The target was an ADF-H domain-containing protein from Embryophyta.

Target sequence: MANAASGMAVSDECKLKFGELQRKKAFRFIVFKIEEKLQQITVEKYGAPESTYEDFVASLPENDCRYGVYDFEFTSEDGVTSCQKSKIFFIAWSPDTSRVRAKMIYASSKEVFKRELNGIHYELQATDPTEMDLEVIKERAK

Starting minibinder sequence: SPDEVEEIAGLFDAYMRANGFTEAERQAFLRRFRAFMAAPSGLSHDAALQEGARLMMRAVRAKRAELRREALRNGQ

Computed backbone of the complex, before any changes:
Amino acid sequence: MANAASGMAVSDECKLKFGELQRKKAFRFIVFKIEEKLQQITVEKYGAPESTYEDFVASLPENDCRYGVYDFEFTSEDGVTSCQKSKIFFIAWSPDTSRVRAKMIYASSKEVFKRELNGIHYELQATDPTEMDLEVIKERAK
Amino acid sequence: SPDEVEEIAGLFDAYMRANGFTEAERQAFLRRFRAFMAAPSGLSHDAALQEGARLMMRAVRAKRAELRREALRNGQ
């Protein structure tokens, strides 16, 4: 398995928890953190299926980077029928107030990490909460 | 600090190497980055580091697009 340019590996827990979100709908969201001392990307926290998008956004630190996945469920109308659909968003959270070192480590680890999470539909890069407003998510999911 | 500049330069170098930059290209960028950090610019130290990182990421995006175009021309 190739490591990211930063040397960060993807912990088994990341893949396991993502699979539980994707296939079992066990979580609404997962927040991942790079633990530089361990040279690993790890699961920091996760939200129950009833969690809201606002809960996910509030879970992100104001001055530090994270990755996140959010399972966006919506009803799709097609004529008189409606279907419950799900799109999994990957969020790269890199606020302007974070340290340059953190921005670089997260930027350089992102593509290898995304490859380990089979089934992501969309990616957002956000430097503040307005770049990940729920309307942005809804527009992409159409 | 000069130590922080060199630490960040090392991270830039590793990232550019992973994104297909030649050694000459990486050294050219790093020379400009170090010169930028050493010259008076009116920016705080942190703001100058952030600008350097922004320029490095812009260069990487351009390199990825170039490599993608080259791969398409070669039938990959």

All structures and binding outcomes described here were computed by a model, and none was measured.

The first variant carried the binder mutations F12W and M57V and was inferior by the score to the starting design, which remained the baseline. In that design, the binder's Phe12 on helix 1 lay against target Met104, and its Met57 on helix 3 against target Ala107. The variant could not be placed on the target with confidence. A bulkier ring may have crowded the interface, or the shorter valine may have left a gap.

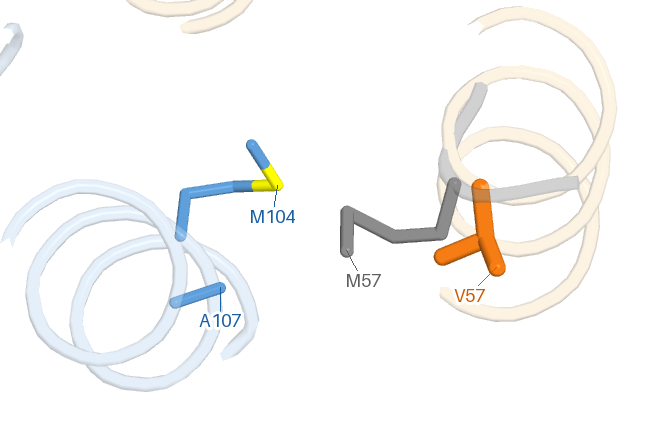
M57V near target Met104 and Ala107, overlaid on the baseline pose, with the old side chain in gray, the new one in orange and target residues in blue. Each close-up shows one of several predicted models, with close polar atoms joined by dashes; the text follows the consensus of the predictions, so the two can differ.

Y15S with D46Y also scored as inferior to the baseline. The binder's Tyr15, on helix 1, had covered target Met104, Ala107 and Ser108, whereas its Asp46, on helix 3, had no consistent partner. No reliable complex was predicted for the variant. Serine is probably too small to cover that patch, although the added tyrosine could also have contributed.

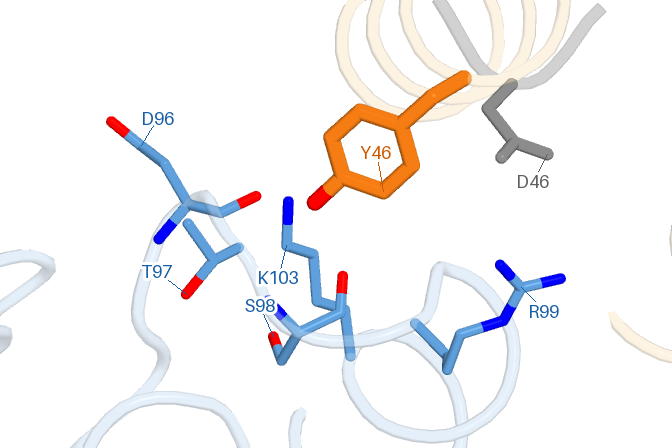
D46Y, overlaid on the baseline pose, near target Asp96 to Arg99 and Lys103.

Combining L11I and Q50H gave an inferior score. The binder's Leu11, on helix 1, had rested on target Arg101 and Met104. Its Gln50, on helix 3, had hydrogen-bonded to the target's Ser98 backbone and to Lys103, while packing against Val100 and Lys103. The variant's placement was uncertain. Isoleucine branches closer to the backbone than leucine, and histidine holds its polar atoms in a rigid ring, so either could have disturbed the fit.

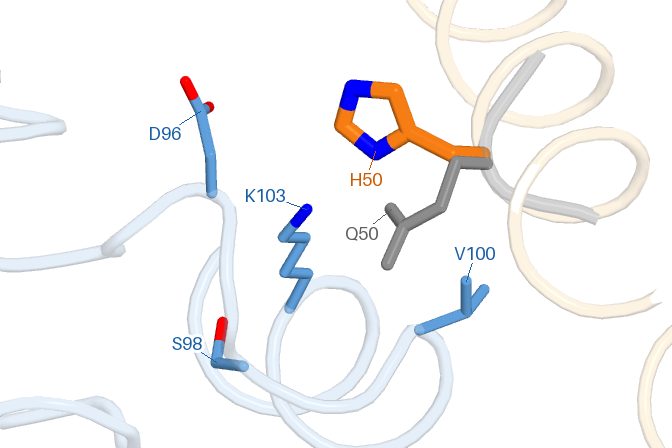
Q50H, overlaid on the baseline pose, with target Asp96, Ser98, Val100 and Lys103.

The variant with Y15T and M56W was inferior by the score. Both original binder residues, Tyr15 and the helix 3 residue Met56, had touched target Met104, and without them the model found no dependable binding mode. Shrinking one neighbour of that methionine while enlarging another may have distorted the hydrophobic surface that received it.

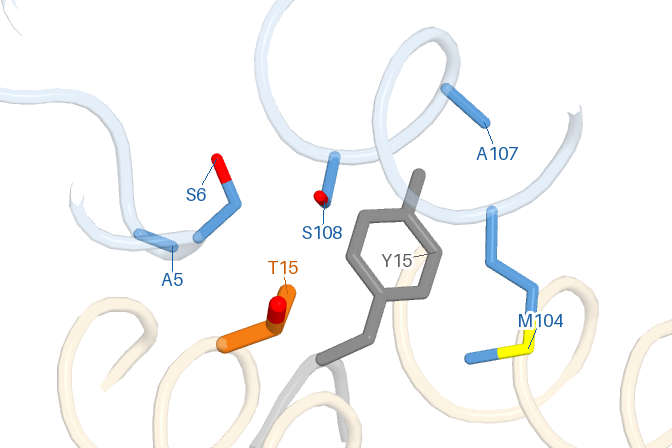
Y15T with target Ala5, Ser6, Met104, Ala107 and Ser108.

F12Y and D46A together produced a score inferior to the baseline's. Of the two binder residues, only Phe12 had made a steady contact, with target Met104, and the new complex was too uncertain to interpret. A hydroxyl is costly to bury without a hydrogen-bond partner, which might explain the result, but the loss of the aspartate was not tested separately.

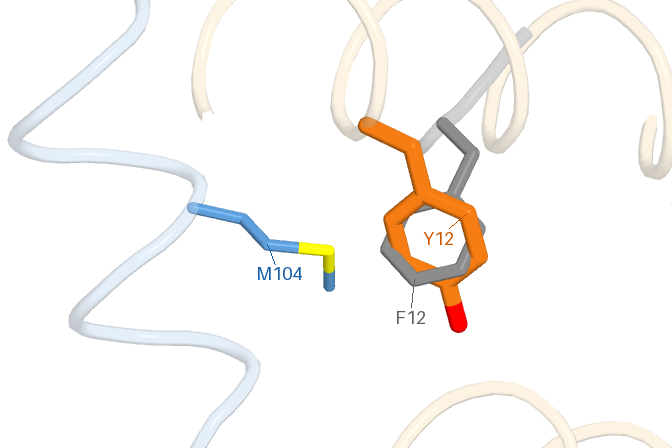
F12Y beside target Met104.

The single mutation L49I, on helix 3, was inferior by the score. Binder Leu49 had only grazed target Val100, yet the isoleucine variant had no trustworthy docked position. So light a contact did not explain the result. Branching next to the backbone may have suited the helix or its internal packing less well.

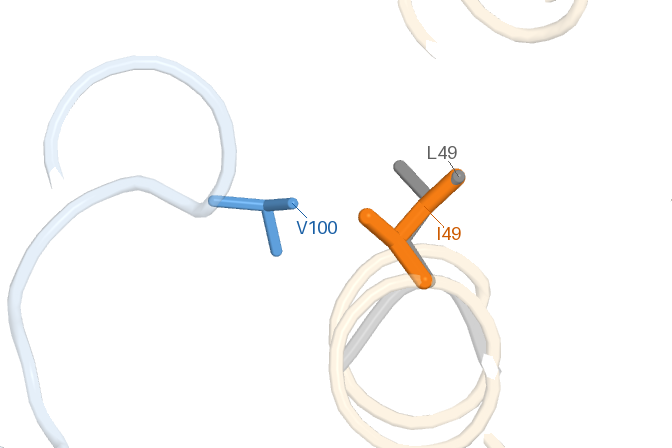
L49I, overlaid on the baseline pose, beside target Val100.

A18L paired with Q50F scored as inferior, leaving the starting design as the baseline. Binder Ala18, on helix 1, had made only marginal contact with target Ala5, while binder Gln50 had hydrogen-bonded to target Ser98 and Lys103. The variant's contacts could not be assigned reliably. Phenylalanine cannot supply those hydrogen bonds, a plausible cost, though the leucine's share was unknown.

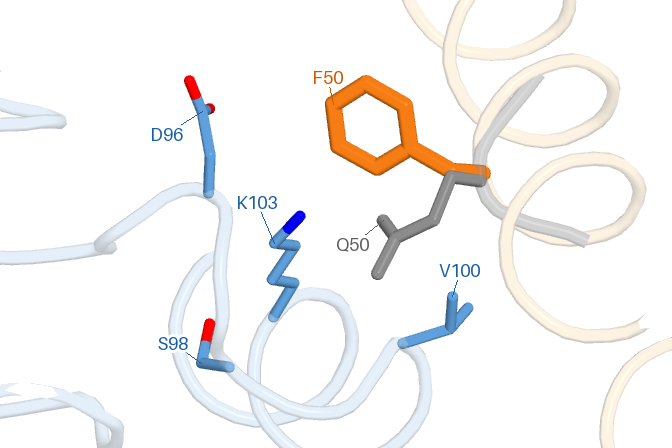
Q50F, overlaid on the baseline pose, with target Asp96, Ser98, Val100 and Lys103.

Y15H alone was far superior by the score and became the baseline. Like the tyrosine, binder His15 lay against target Met104, Ala107 and Ser108, but it also formed a hydrogen bond to Ser108. Elsewhere, binder Met57 gained contact with target Met104. In this background, the smaller ring probably helped by preserving the packing while bringing a nitrogen within reach of the serine.

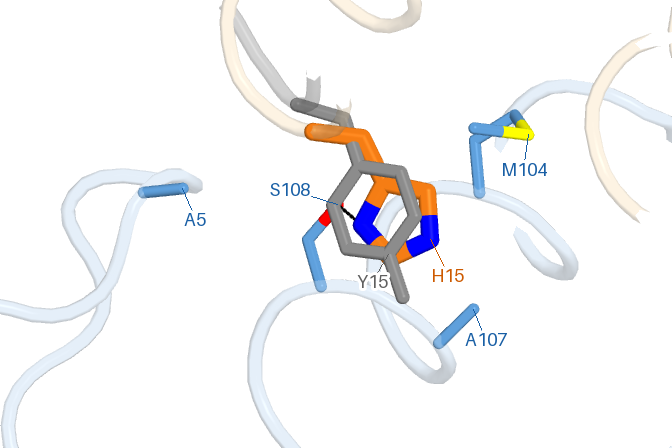
Y15H with target Ala5, Met104, Ala107 and Ser108.

E4L, near the start of helix 1, gave a score inferior to the new baseline's. Binder Glu4 had formed a salt bridge with target Arg99 in the starting design, but it had no persistent target contact in this baseline, and neither did the leucine. Binder Leu11 lost its packing against target Arg101. The cost may therefore have been indirect, through a shift of the helix or the removal of negative charge near the target's arginines.

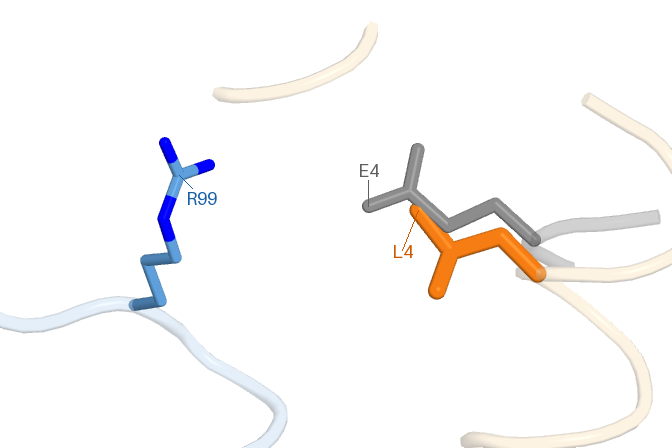
E4L near target Arg99.

With E7D and I8V, both on helix 1, the design was inferior by the score. Binder Asp7 kept the salt bridge that the glutamate had made with target Arg101. Binder Ile8 had touched both Val100 and Arg101 of the target, but valine, one carbon smaller, reached only Val100. That lost packing was a plausible cause, although the shorter acid could not be excluded.

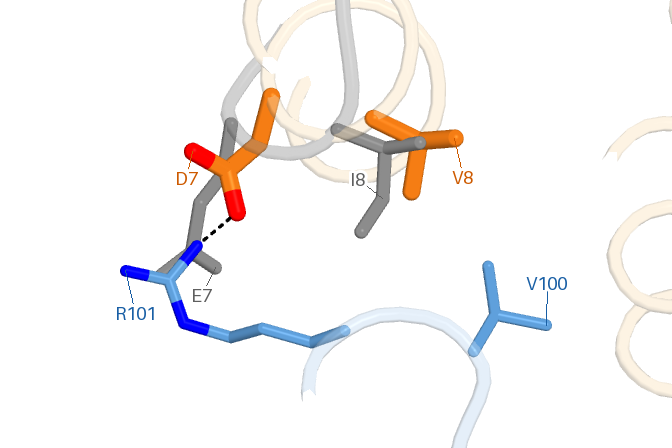
I8V and E7D with target Val100 and Arg101.

H15Y with Q50H proved far inferior by the score. The mutations replaced binder His15, which had hydrogen-bonded to target Ser108, and binder Gln50, which had done so to target Ser98 and Lys103. The model did not settle on a convincing complex. Restoring tyrosine undid a large gain, so the drop could not be assigned to the new histidine alone.

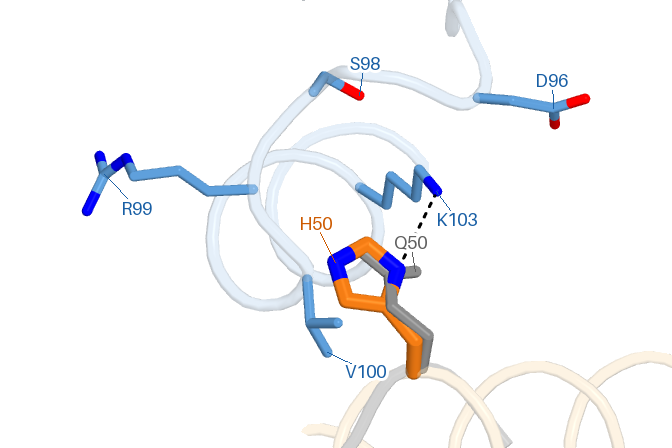
Q50H with target Asp96, Ser98, Arg99, Val100 and Lys103.

A variant combining E7D and H15Y scored as inferior to the baseline. Binder Asp7 again held the salt bridge to target Arg101. Binder Tyr15 covered target Met104, Ala107 and Ser108 but lacked the histidine's hydrogen bond. This agreed with histidine's earlier advantage in this background and left open whether aspartate carried any cost of its own.

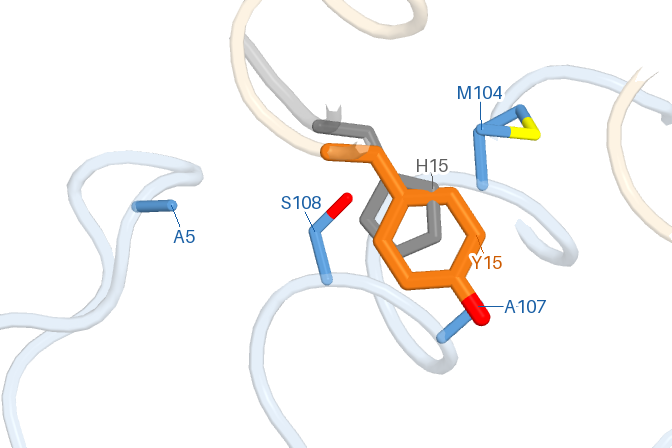
H15Y with target Ala5, Met104, Ala107 and Ser108.

A18Q and A53Y together were superior by the score, and both joined His15 in the baseline. Where alanine had only brushed target Ala5, binder Gln18 lay against target Ser108 and hydrogen-bonded to its backbone. On helix 3, binder Ala53 had touched only target Val100, whereas Tyr53 extended across Val100, Lys103 and Met104. Binder Met57 lost its contacts with target Met104 and Ala107. The reach of the larger side chains apparently outweighed that loss, but neither mutation was tested alone.

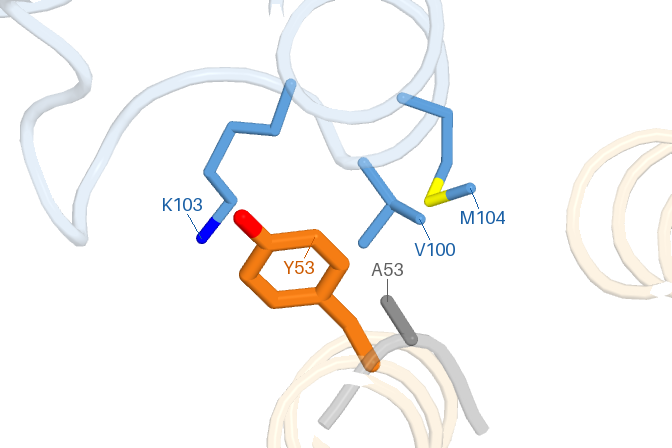
A53Y with target Val100, Lys103 and Met104.

The score for I8Q with Q50D was far inferior to this baseline's. Binder Ile8 had packed against target Val100 and Arg101, and binder Gln50 had linked the target's Ser98 backbone and Lys103. No credible placement emerged for the variant. Glutamine put a polar group at a hydrophobic contact, while aspartate is short and lacks an amide to donate a hydrogen bond. Either change could have been damaging.

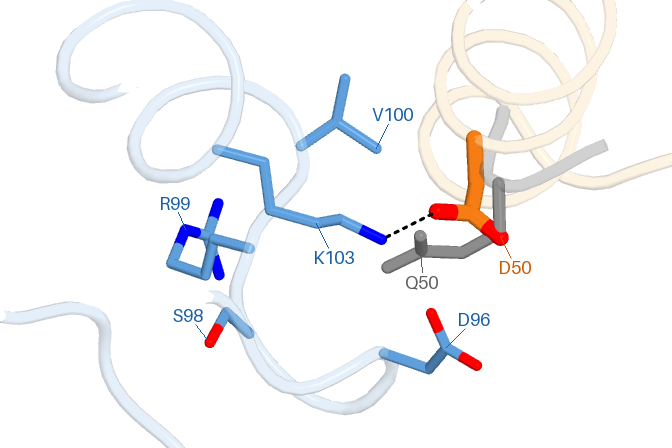
Q50D with target Asp96, Ser98, Arg99, Val100 and Lys103.

H15Y with Q50N was about level with the baseline by the score and was not carried forward. Binder Tyr15 packed against target Met104, Ala107 and Ser108 without the histidine's hydrogen bond. Binder Asn50 kept the contact with target Val100 and the hydrogen bond to Lys103, but lost the bond to the Ser98 backbone. With Gln18 and Tyr53 in the binder, the missing bonds appeared dispensable.

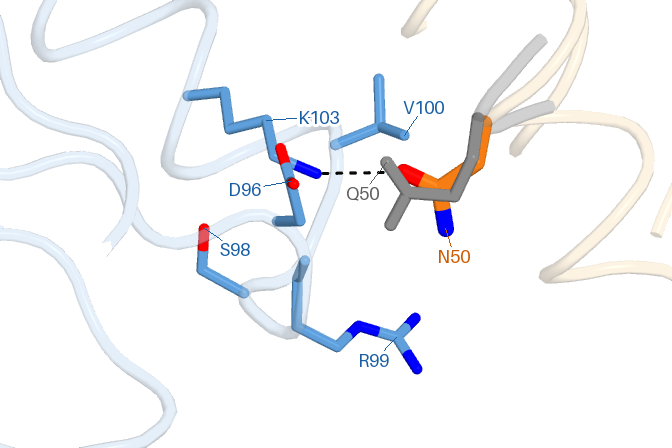
Q50N with target Asp96, Ser98, Arg99, Val100 and Lys103.

Q50N by itself left the score essentially unchanged, and the baseline kept its glutamine. Binder Asn50 again held target Val100 and Lys103 without reaching Ser98, and binder Gln18 lost its hydrogen bond to the backbone of target Ser108. A shorter amide thus seemed sufficient. Comparison with the preceding variant also suggested that histidine and tyrosine had become roughly interchangeable at binder position 15.

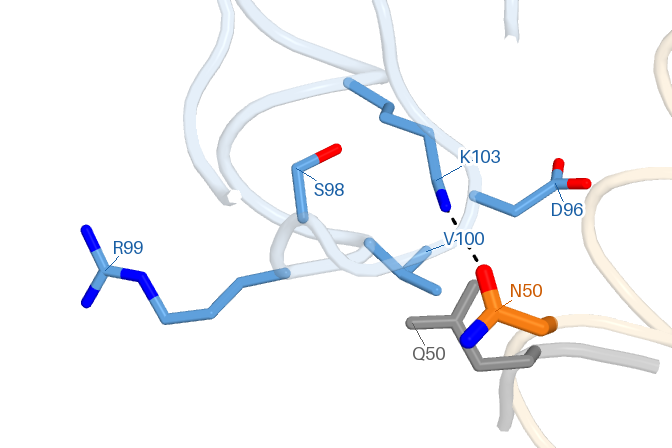
Q50N beside target Asp96, Ser98 to Val100, and Lys103.

L49V was far inferior by the score. Binder Val49 packed against target Val100, which the leucine had scarcely reached, so the target contacts did not account for the drop. Valine, like the isoleucine tried earlier, branches at the beta carbon and favors helices less than leucine does. Both results suggested that Leu49 supported the shape of the binder itself.

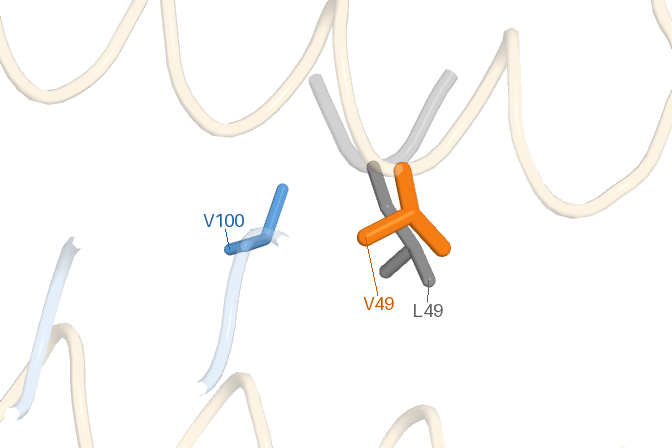
L49V beside target Val100.

Introducing I8R and L49H also gave a far inferior score. The binder's Ile8 had lain against target Val100 and Arg101, with its Leu49 at the edge of Val100, and the variant's position on the target was unresolved. The new arginine may have been repelled by target Arg101, and the polar histidine may have been a poor substitute for leucine in the binder's own packing.

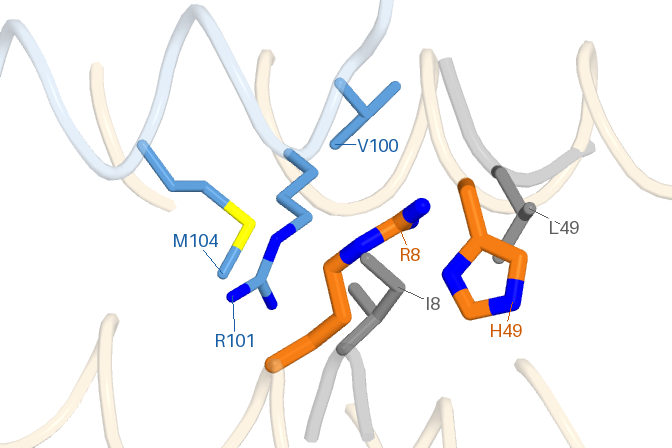
I8R and L49H with target Val100, Arg101 and Met104.

A14L combined with H15Y was superior by the score and became the baseline. Binder Ala14, on helix 1, had made no lasting target contact, whereas Leu14 reached the target's loop residues Ala5 and Ser6 as well as Ser108. Binder Tyr15 kept the packing against target Met104 and Ala107, and lay against Ser108 instead of hydrogen-bonding to it. Since the ring exchange had looked neutral alongside Q50N, the leucine's added surface was a plausible source of the gain, but A14L was never tested alone.

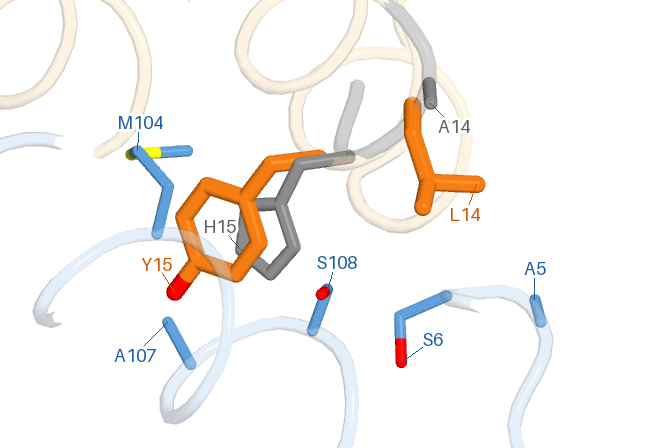
H15Y and A14L with target Ala5, Ser6, Met104, Ala107 and Ser108.

The best design overall carried A14L, A18Q and A53Y, with position 15 back at its original tyrosine. It was far superior to the starting design by the score, and its interface was predicted with confidence.

Final sequence: SPDEVEEIAGLFDLYMRQNGFTEAERQAFLRRFRAFMAAPSGLSHDAALQEGYRLMMRAVRAKRAELRREALRNGQ

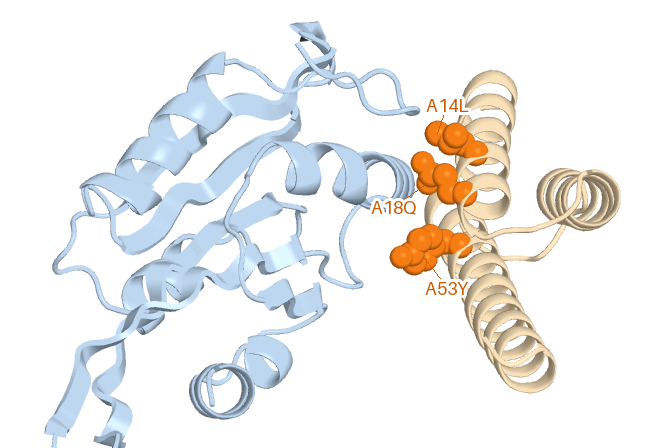
The whole final complex, with the target in pale blue, the binder in pale orange and the side chains that differ from the start as orange spheres.

The predictions favored a binder that covered the target's helical stretch from Val100 to Ser108 with hydrophobic and aromatic side chains from helices 1 and 3. Target Met104 was the centre, surrounded by the binder's Leu11, Phe12, Tyr15, Tyr53 and Met56, while binder Ile8 covered target Val100 and Arg101. Binder position 15 did best with a ring: histidine was preferred in the starting background, but tyrosine served about as well once Gln18 and Tyr53 were present. The highest-ranked design also had longer side chains in place of alanine at positions 14, 18 and 53, widening the modelled contact surface.

Around that centre, the favored designs had an acid at binder position 7 facing target Arg101, a glutamine at 18 for the backbone of target Ser108, and an amide, glutamine or asparagine, at 50 for target Lys103. The predictions also favored keeping the binder's Glu4 and Leu49 despite their sparse contacts, and disfavored beta-branched residues at 49. Other warnings came only from paired mutations and were less certain: a smaller, polar or positive residue at binder position 8, a larger ring at 12, serine or threonine at 15, and a ring or an acid at 50.